Researcher: The target is the RNA polymerase delta factor from Clostridiales Family XVII Incertae Sedis, possibly just one domain. The binder is a nanobody, numbered sequentially.

Target: MQVTDAAYEVLKEHGQPMEVQDLLDETLRKLGQDREARQVARIYTEINLDVRFQYRGNSMWGLKEWLPKSVAKGSTGRSGGYDDEENGDVEEDEG

Starting binder: QVQLVESGGSLVQPGGSLRLSCAASGRTSSIHVVGWFRQAPGKEREFVAAIILMIEVANYADSAKGRFTLSRDNTKNTVYLQMNSLKPDDTAVYYCAATTRTSLETRPESYPYWGQGTQVTVSS

Predicted structure:
């Protein structure tokens, strides 16, 4: 099972955005893996690169398919950095 | 665009502790990873530690493991490097660096933004 497929299923089953740490924990559990720093970092990186995921701000992540058609068209799923708020690039266009 | 300012470098005795700070300003929302590097006289710039800001996951060079800890202040655009059990071999200029990549990067060329550095000297 691909890491991002597991994360996709976690969100799909949850039905609404999840806090990033919870999403990572549930993804690891679905993969049968321990919470090790390298694996957590890998999953997070893969989620950021996968177009199915959408950062919703405040450390919350969801699925791009949950957004209205016009909003989803411009999203890449990249998270904000220091300010831990919705990334401006995510709100306006793919970054 | 992104400015990084290190602080906290000082002269300390062997076995001592220091906390370095890396304050970011400017267009910081695109910064995902902050790293620390160091350069001793006559040596190449060497990776020390890096942290993924969103998930607060850190990676450390072997020389830093067990002695150094990275953390961030969620209310400030600041990352801290807590350095304990300092040794003379830790003497160097310490540089803060930042990247827009979301993976932990250990190579200096992966970091487009750099501070000016802060001197740490460990001596009797």
């Amino acid at each position: 099972m691909q890491v991002t497929d597991a994360a996709y299923e976690v969100l799909k089953e949850h039905g609404q955005p999840m806090e990033v740490q919870d999403l990572l924990d549930e993804t690891l559990r679905k993969l049968g893996q321990d919470r090790e720093a390298r694996q957590v970092a890998r999953i997070y990186t893969e989620i950021n690169l996968d177009v199915r995921f959408q950062y919703r701000g405040n450390s919350m992540w969801g699925l791009k398919e949950w957004l209205p058609k016009s909003v989803a068209k411009g999203s890449t799923g990249r998270s904000g950095g220091y300010d831990d708020e919705e990334n401006g690039d995510v709100e306006e266009d793919e970054g | 665009q992104v400015q990084l300012v290190e602080s906290g470098g000082s002269l300390v005795q062997p076995g001592g502790s220091l906390r370095l700070s890396c304050a970011a300003s400017g267009r910081t929302s695109s910064i995902h990873v902050v790293g620390w590097f160091r350069q001793a006289p006559g040596k190449e710039r060497e990776f020390v530690a890096a942290i993924i800001l969103m998930i607060e996951v850190a990676n450390y060079a072997d020389s830093a493991k067990g002695r150094f800890t990275l953390s961030r202040d969620n209310t400030k655009n600041t990352v801290y490097l807590q350095m304990n059990s300092l040794k003379p071999d830790d003497t160097a200029v310490y540089y803060c660096a930042a990247t827009t990549r979301t993976s932990l990067e250990t190579r200096p060329e992966s970091y487009p933004y750099w501070g000016q550095g802060t001197q740490v000297t460990v001596s009797s």

Where is the site?

Modeller: It spans helical target residues, including Val20, Leu24, Val40, Tyr44 and Thr45, neighbouring strands, and a loop from Arg78 to Asp83. All structures and binding effects here are predicted, not measured.

Researcher: In CDR2, binder Ile52 rests against target Ala41 and Tyr44. Would Ile52→Tyr be a predicted upgrade?

Modeller: No, a downgrade, with no reliable pose. The ring is probably too bulky to fit against that helix.

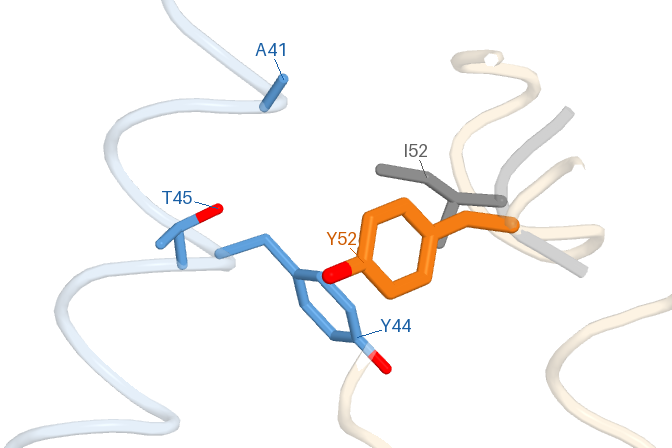
Ile52→Tyr near Ala41, Tyr44 and Thr45, with the old side chain gray, the new one orange and the target blue. Each close-up shows one of several predicted models, with close polar atoms joined by dashes; the discussion ignores those that don't recur across predictions.

Researcher: Binder Ile55 sits among target Val20, Leu24, Val40 and Tyr44, its backbone hydrogen-bonding to Gln21. Claim: Ile55→Gln binds better than the parent sequence. Agree?

Modeller: Disagree; it is predicted to bind worse, and its placement is uncertain. A polar amide likely suits this greasy pocket poorly.

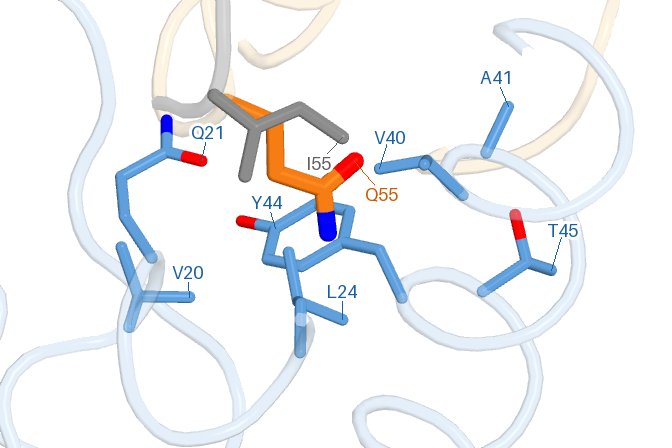
Ile55→Gln, overlaid on the parent pose, near Val20, Leu24, Val40 and Tyr44.

Researcher: Besides that pocket residue, take CDR3's Thr100, with no steady contact, and Thr102, touching target Asn48. Is Ile55→Leu/Thr100→Val/Thr102→Gln a gain or a loss?

Modeller: A predicted loss, without a dependable pose. Leucine keeps the greasiness, so shape may matter, but Gln102 could equally be responsible.

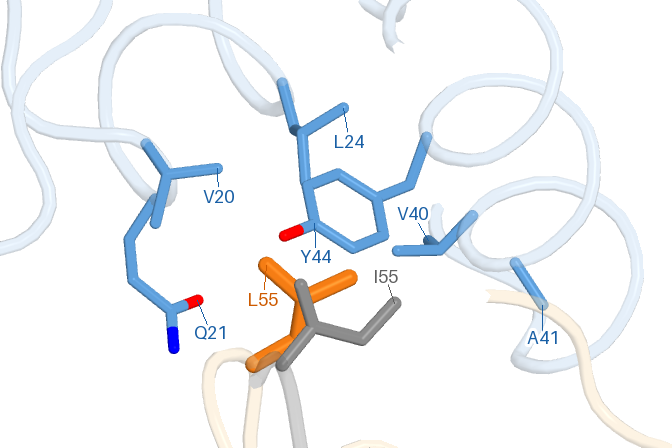
Ile55→Leu near Val20, Leu24, Val40 and Tyr44.

Researcher: Binder Pro112, in CDR3, makes no lasting contact. What would you expect from Pro112→Ala?

Modeller: Expect roughly unchanged binding. Alanine also stays off the target, and the proline's rigidity seems dispensable.

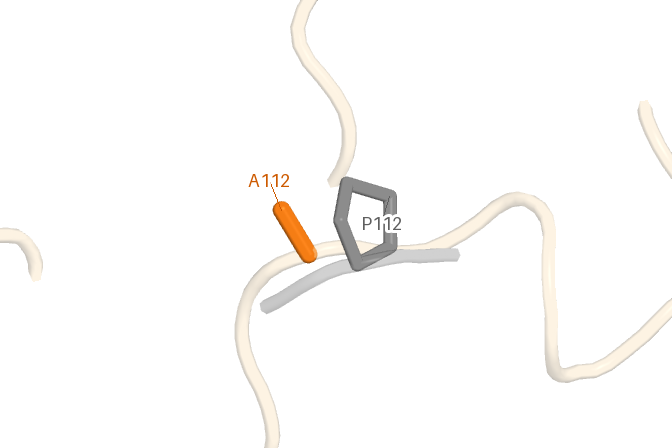
Pro112→Ala, with no target residue close enough to draw.

Researcher: In CDR1, Ser29 shares a backbone hydrogen bond with target Gly81. Which way does Ser29→His shift affinity?

Modeller: Neither way, by prediction. Histidine loses that bond and leans on target Asp84, perhaps an even trade.

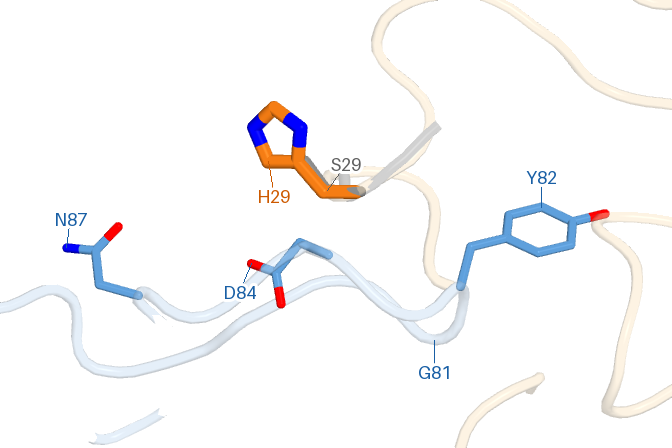
Ser29→His near Gly81, Tyr82 and Asp84.

Researcher: Binder Thr28 and Val34 both touch target Tyr82, while Ile55 fills the pocket. Would Thr28→Ile/Val34→Tyr/Ile55→Met be an upgrade?

Modeller: No, a predicted downgrade, and no convincing pose emerges. Larger residues might crowd Tyr82, or flexible methionine might fit the pocket poorly; these effects aren't separable.

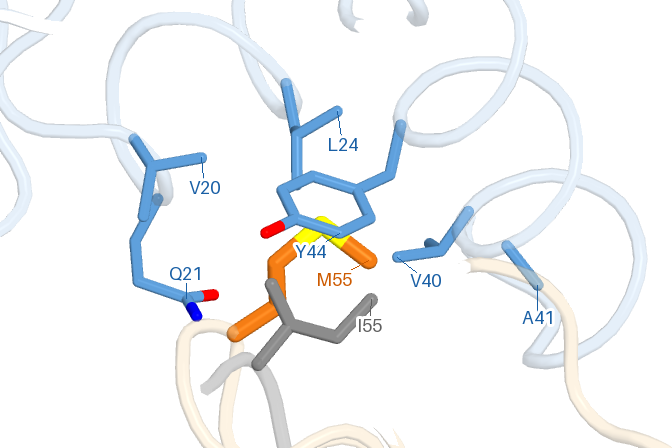
Ile55→Met near Val20, Leu24, Val40 and Tyr44.

Researcher: Binder Val57 meets target Ala37 and Val40; Thr28 touches Tyr82, and Thr102 touches Asn48. Claim: Thr28→Arg/Val57→Asp/Thr102→Phe binds better. Agree?

Modeller: Disagree; modelled binding is worse and the pose unreliable. Putting aspartate's charge against nonpolar residues is one plausible cause among the three substitutions.

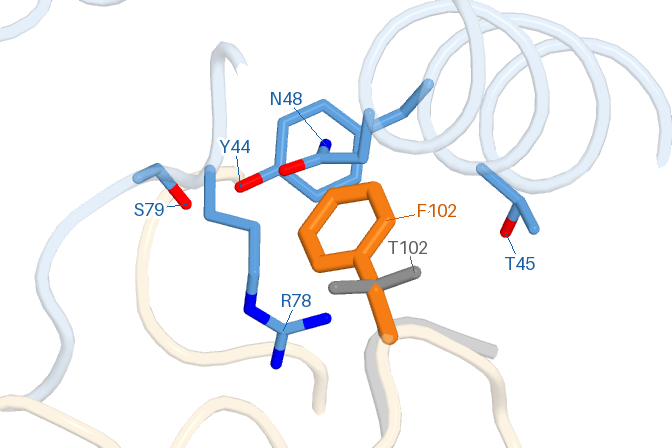
Thr102→Phe, overlaid on the parent pose, near Tyr44, Thr45 and Asn48.

Researcher: CDR3's Thr106 has no steady target contact. Is Thr106→Ser a gain or a loss?

Modeller: Neither, as predicted. Serine makes no contact either. A hydrogen bond from binder His32 to target Ser79 disappears, apparently at little cost.

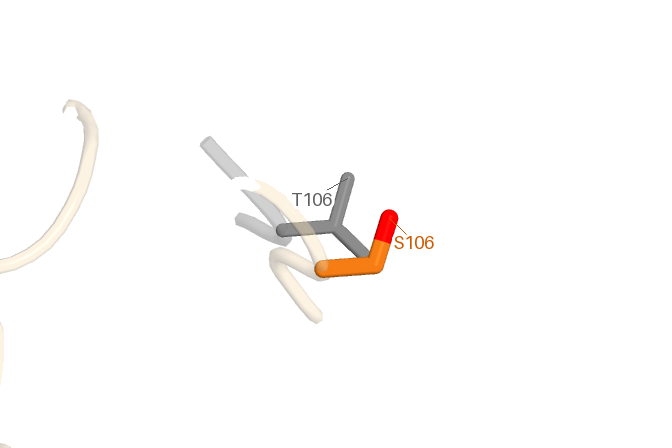
Thr106→Ser, with no target residue nearby.

Researcher: Binder Ile31 lies against target Tyr82. What would you expect from Ile31→Thr?

Modeller: Expect similar binding. The pose shifts, binder positions 24, 28 and 31 lose Tyr82, and His32 loses its bond to Ser79's backbone. The contacts don't explain why this costs so little.

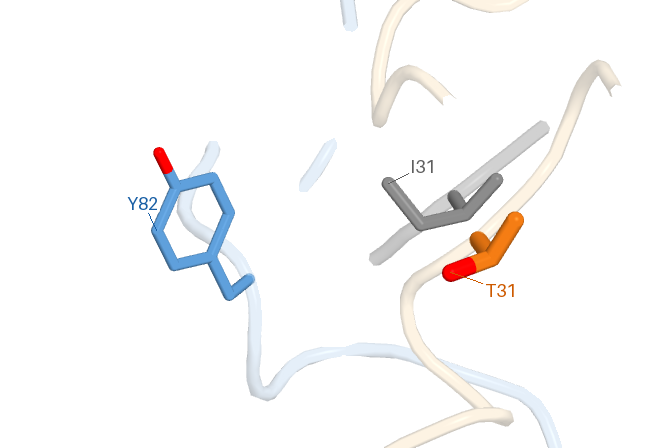
Ile31→Thr beside Tyr82.

Researcher: Back to binder Thr100, which holds no steady contact. Predict the direction for Thr100→Val alone.

Modeller: Neither direction; computed affinity holds. Similarly sized valine gains no contact, so this substitution probably wasn't what hurt the earlier triple mutant.

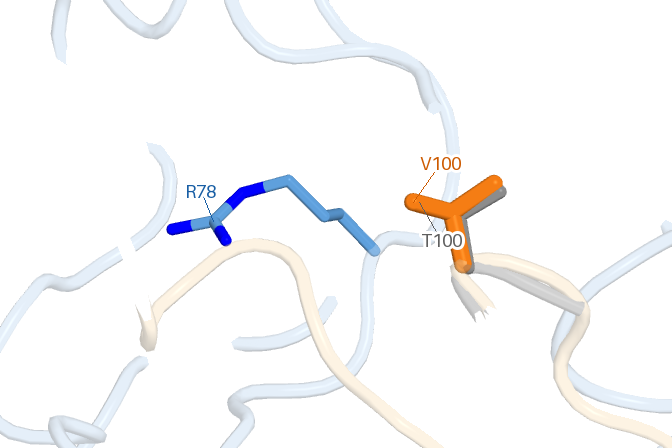
Thr100→Val near Arg78.

Researcher: Binder Ser29 bonds to target Gly81, Ile52 touches Ala41 and Tyr44, and Thr102 touches Asn48. Would Ser29→Leu/Ile52→Arg/Thr102→Arg be an upgrade?

Modeller: No, a predicted downgrade, with no trustworthy pose. Long, charged arginine may misfit at 52, much as tyrosine seems to, though it isn't isolated here.

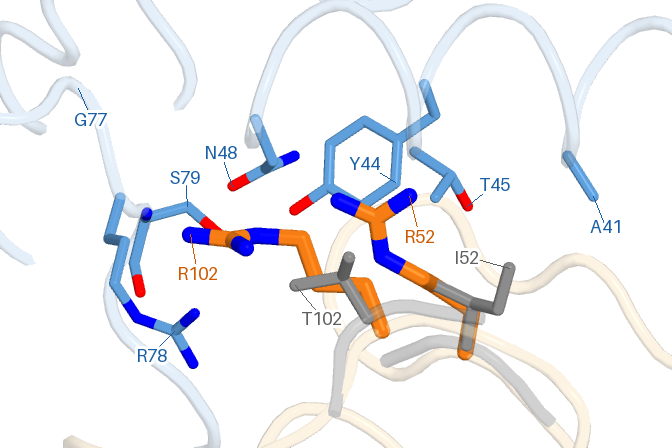
Ile52→Arg/Thr102→Arg, overlaid on the parent pose, near Ala41, Tyr44, Thr45 and Asn48.

Researcher: Binder Ile31 touches target Tyr82; Arg101 and Thr106 touch nothing consistently. Claim: Ile31→Leu/Arg101→Leu/Thr106→Ser binds better. Agree?

Modeller: Disagree; the prediction is about equal. Leu31 keeps the nonpolar contact with Tyr82, and the other two remain unengaged. Binder Thr102 gains target Thr45 while Val57 loses Val40, possibly cancelling out.

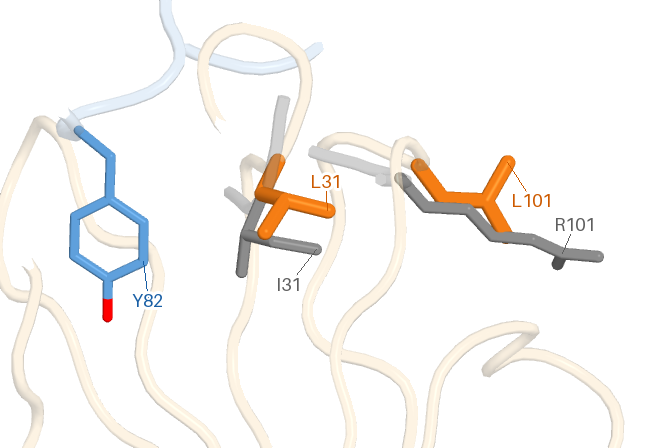
Ile31→Leu/Arg101→Leu, with target Tyr82.

Researcher: Binder His32 hydrogen-bonds to target Ser79's side chain and backbone, and nestles against Ser79 and Gly80. Is His32→Ser a gain or a loss?

Modeller: Neither is predicted. Serine keeps only the bond to Ser79's backbone, and binder Val57 slips off Val40. A small polar group appears sufficient here.

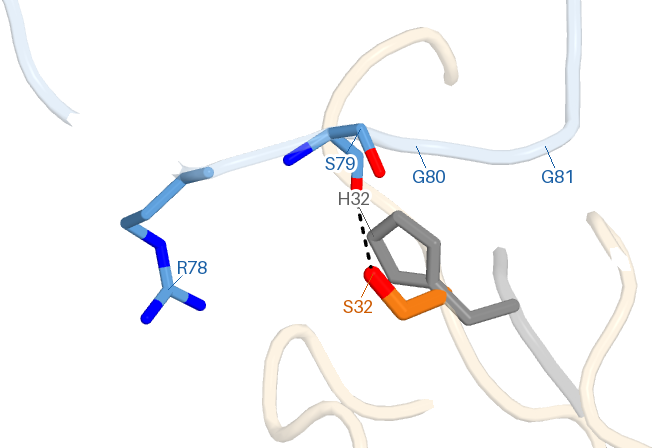
His32→Ser near Ser79 and Gly80.

Researcher: Binder Ile55 occupies the pocket, Val57 meets Ala37 and Val40, and Thr102 meets Asn48. What would you expect from Ile55→Val/Val57→Ala/Thr102→Lys?

Modeller: Expect weaker binding; the pose is unresolved. Trimming two hydrophobic side chains could leave gaps, although the lysine may also contribute.

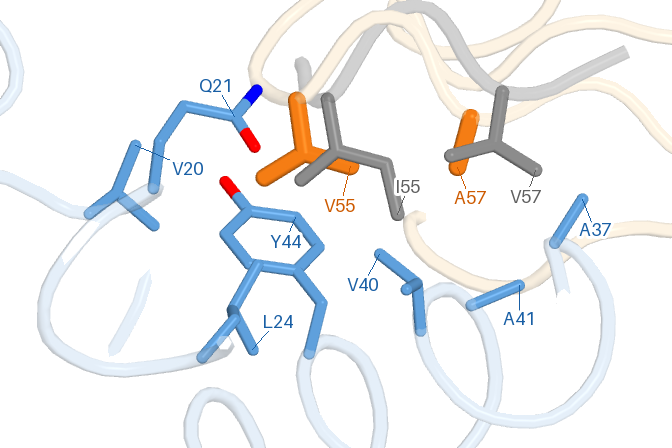
Ile55→Val/Val57→Ala near Val20, Leu24, Ala37 and Val40.

Researcher: Ser30 in CDR1 and Pro108 and Tyr113 in CDR3 all lack steady contacts. Predict the direction for Ser30→Gly/Pro108→Ala/Tyr113→Phe.

Modeller: Upward; predicted affinity rises, and this becomes the parent sequence. Gly30 grazes target Ser79 and Gly80, while Ala108 and Phe113 stay clear. Binder His32 now hydrogen-bonds to Tyr44, and Thr102 touches Tyr44 and bonds to Thr45. The loops may settle better, but no single substitution can take the credit.

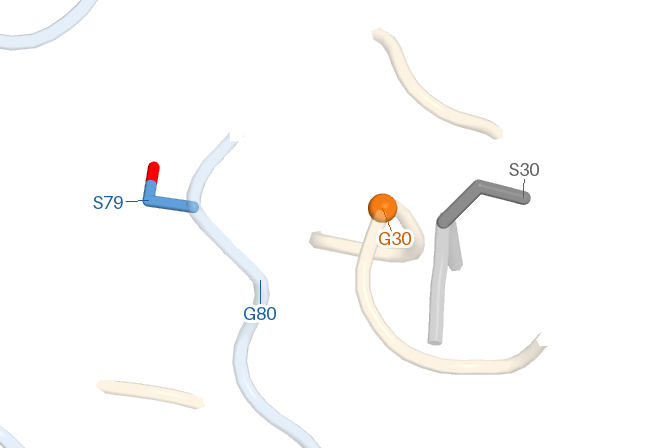
Ser30→Gly near Ser79 and Gly80.

Researcher: Binder Thr102 now touches target Tyr44, Thr45 and Asn48, hydrogen-bonding to Thr45. Would Thr102→Pro be an upgrade?

Modeller: Yes, a large predicted upgrade, making this the new parent sequence. Proline bonds to Thr45 through its backbone and sits against Asn48 and Leu49. Binder Ser103 gains contact with Thr45, and Met54 with Gly80. The ring probably stiffens CDR3 while offering Leu49 a compact nonpolar surface.

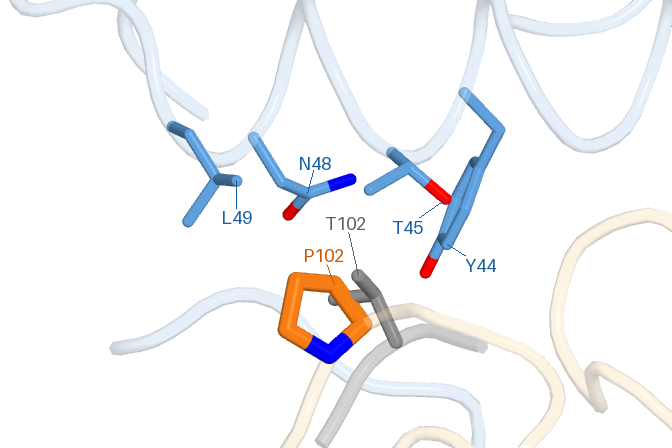
Thr102→Pro near Tyr44, Thr45, Asn48 and Leu49.

Researcher: In this parent, binder Ser29 only brushes target Arg78. Claim: Ser29→Glu binds better. Agree?

Modeller: Disagree; modelled binding is about equal. Glutamate skims Arg78 and Asp84, and binder His32 loses Gly80. With both positive and negative neighbours and little contact, the charge likely offers no net benefit.

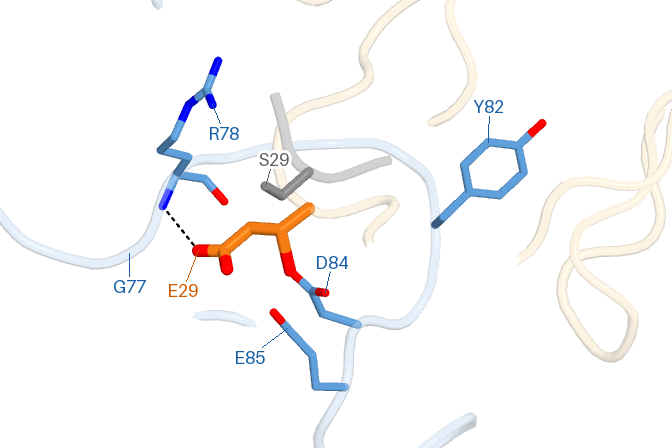
Ser29→Glu near Arg78, Asp84 and Glu85.

Researcher: Binder Ile52 touches target Ala41 and Tyr44, Ile55 fills the pocket, and Ser103 touches Thr45. Is Ile52→Asp/Ile55→Val/Ser103→Asp a gain or a loss?

Modeller: A large predicted loss, with no credible pose, so the parent stays. Burying charge while shrinking the pocket residue could explain it, though the blame can't be divided.

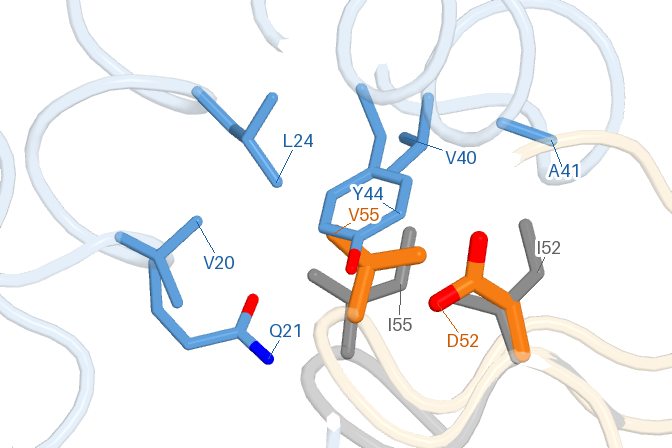
Ile52→Asp/Ile55→Val, overlaid on the parent pose, near Val20, Val40, Ala41 and Tyr44.

Researcher: Which design comes out best overall?

Modeller: The one carrying Ser30→Gly/Thr102→Pro/Pro108→Ala/Tyr113→Phe, predicted to bind far better than the start, with a confidently modelled interface.

Final binder: QVQLVESGGSLVQPGGSLRLSCAASGRTSGIHVVGWFRQAPGKEREFVAAIILMIEVANYADSAKGRFTLSRDNTKNTVYLQMNSLKPDDTAVYYCAATTRPSLETRAESYPFWGQGTQVTVSS

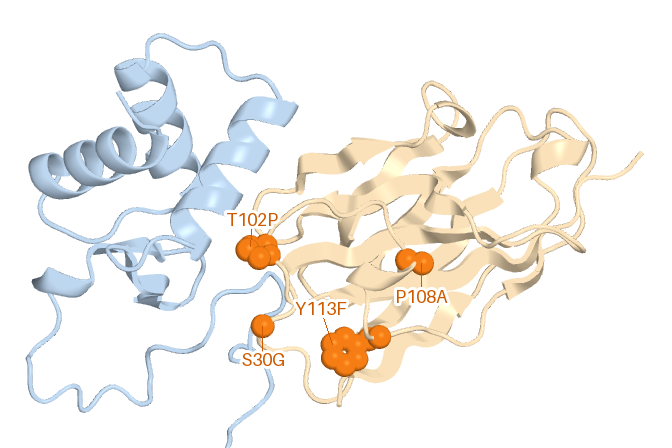
The final complex, target pale blue and binder pale orange, with side chains that differ from the start as orange spheres.

Researcher: What does this target want from a binder?

Modeller: The predictions favor a hydrophobic CDR2: Ile52 against target Ala41 and Tyr44, and Ile55 among Val20, Leu24, Val40 and Tyr44. Met54 and Val57 extend that surface, though neither is varied alone. In CDR3, they favor compact, rigid proline at 102, beside target Thr45, Asn48 and Leu49, with the Gly30, Ala108 and Phe113 set retained.

In the modelled complex, target Tyr82 is surrounded by binder Ala24, Thr28, Ile31, Val34, Leu53 and Asn77, while His32 bonds to Ser79 and Tyr44. Positions 29, 31 and 32 tolerate the alternatives tried, provided here that 32 stays polar, the only kind examined. The predictions argue against bulk at 52 and a polar residue at 55 and, less firmly, against reshaping Ile55, adding charge at 52 or 57, or placing large side chains at 102.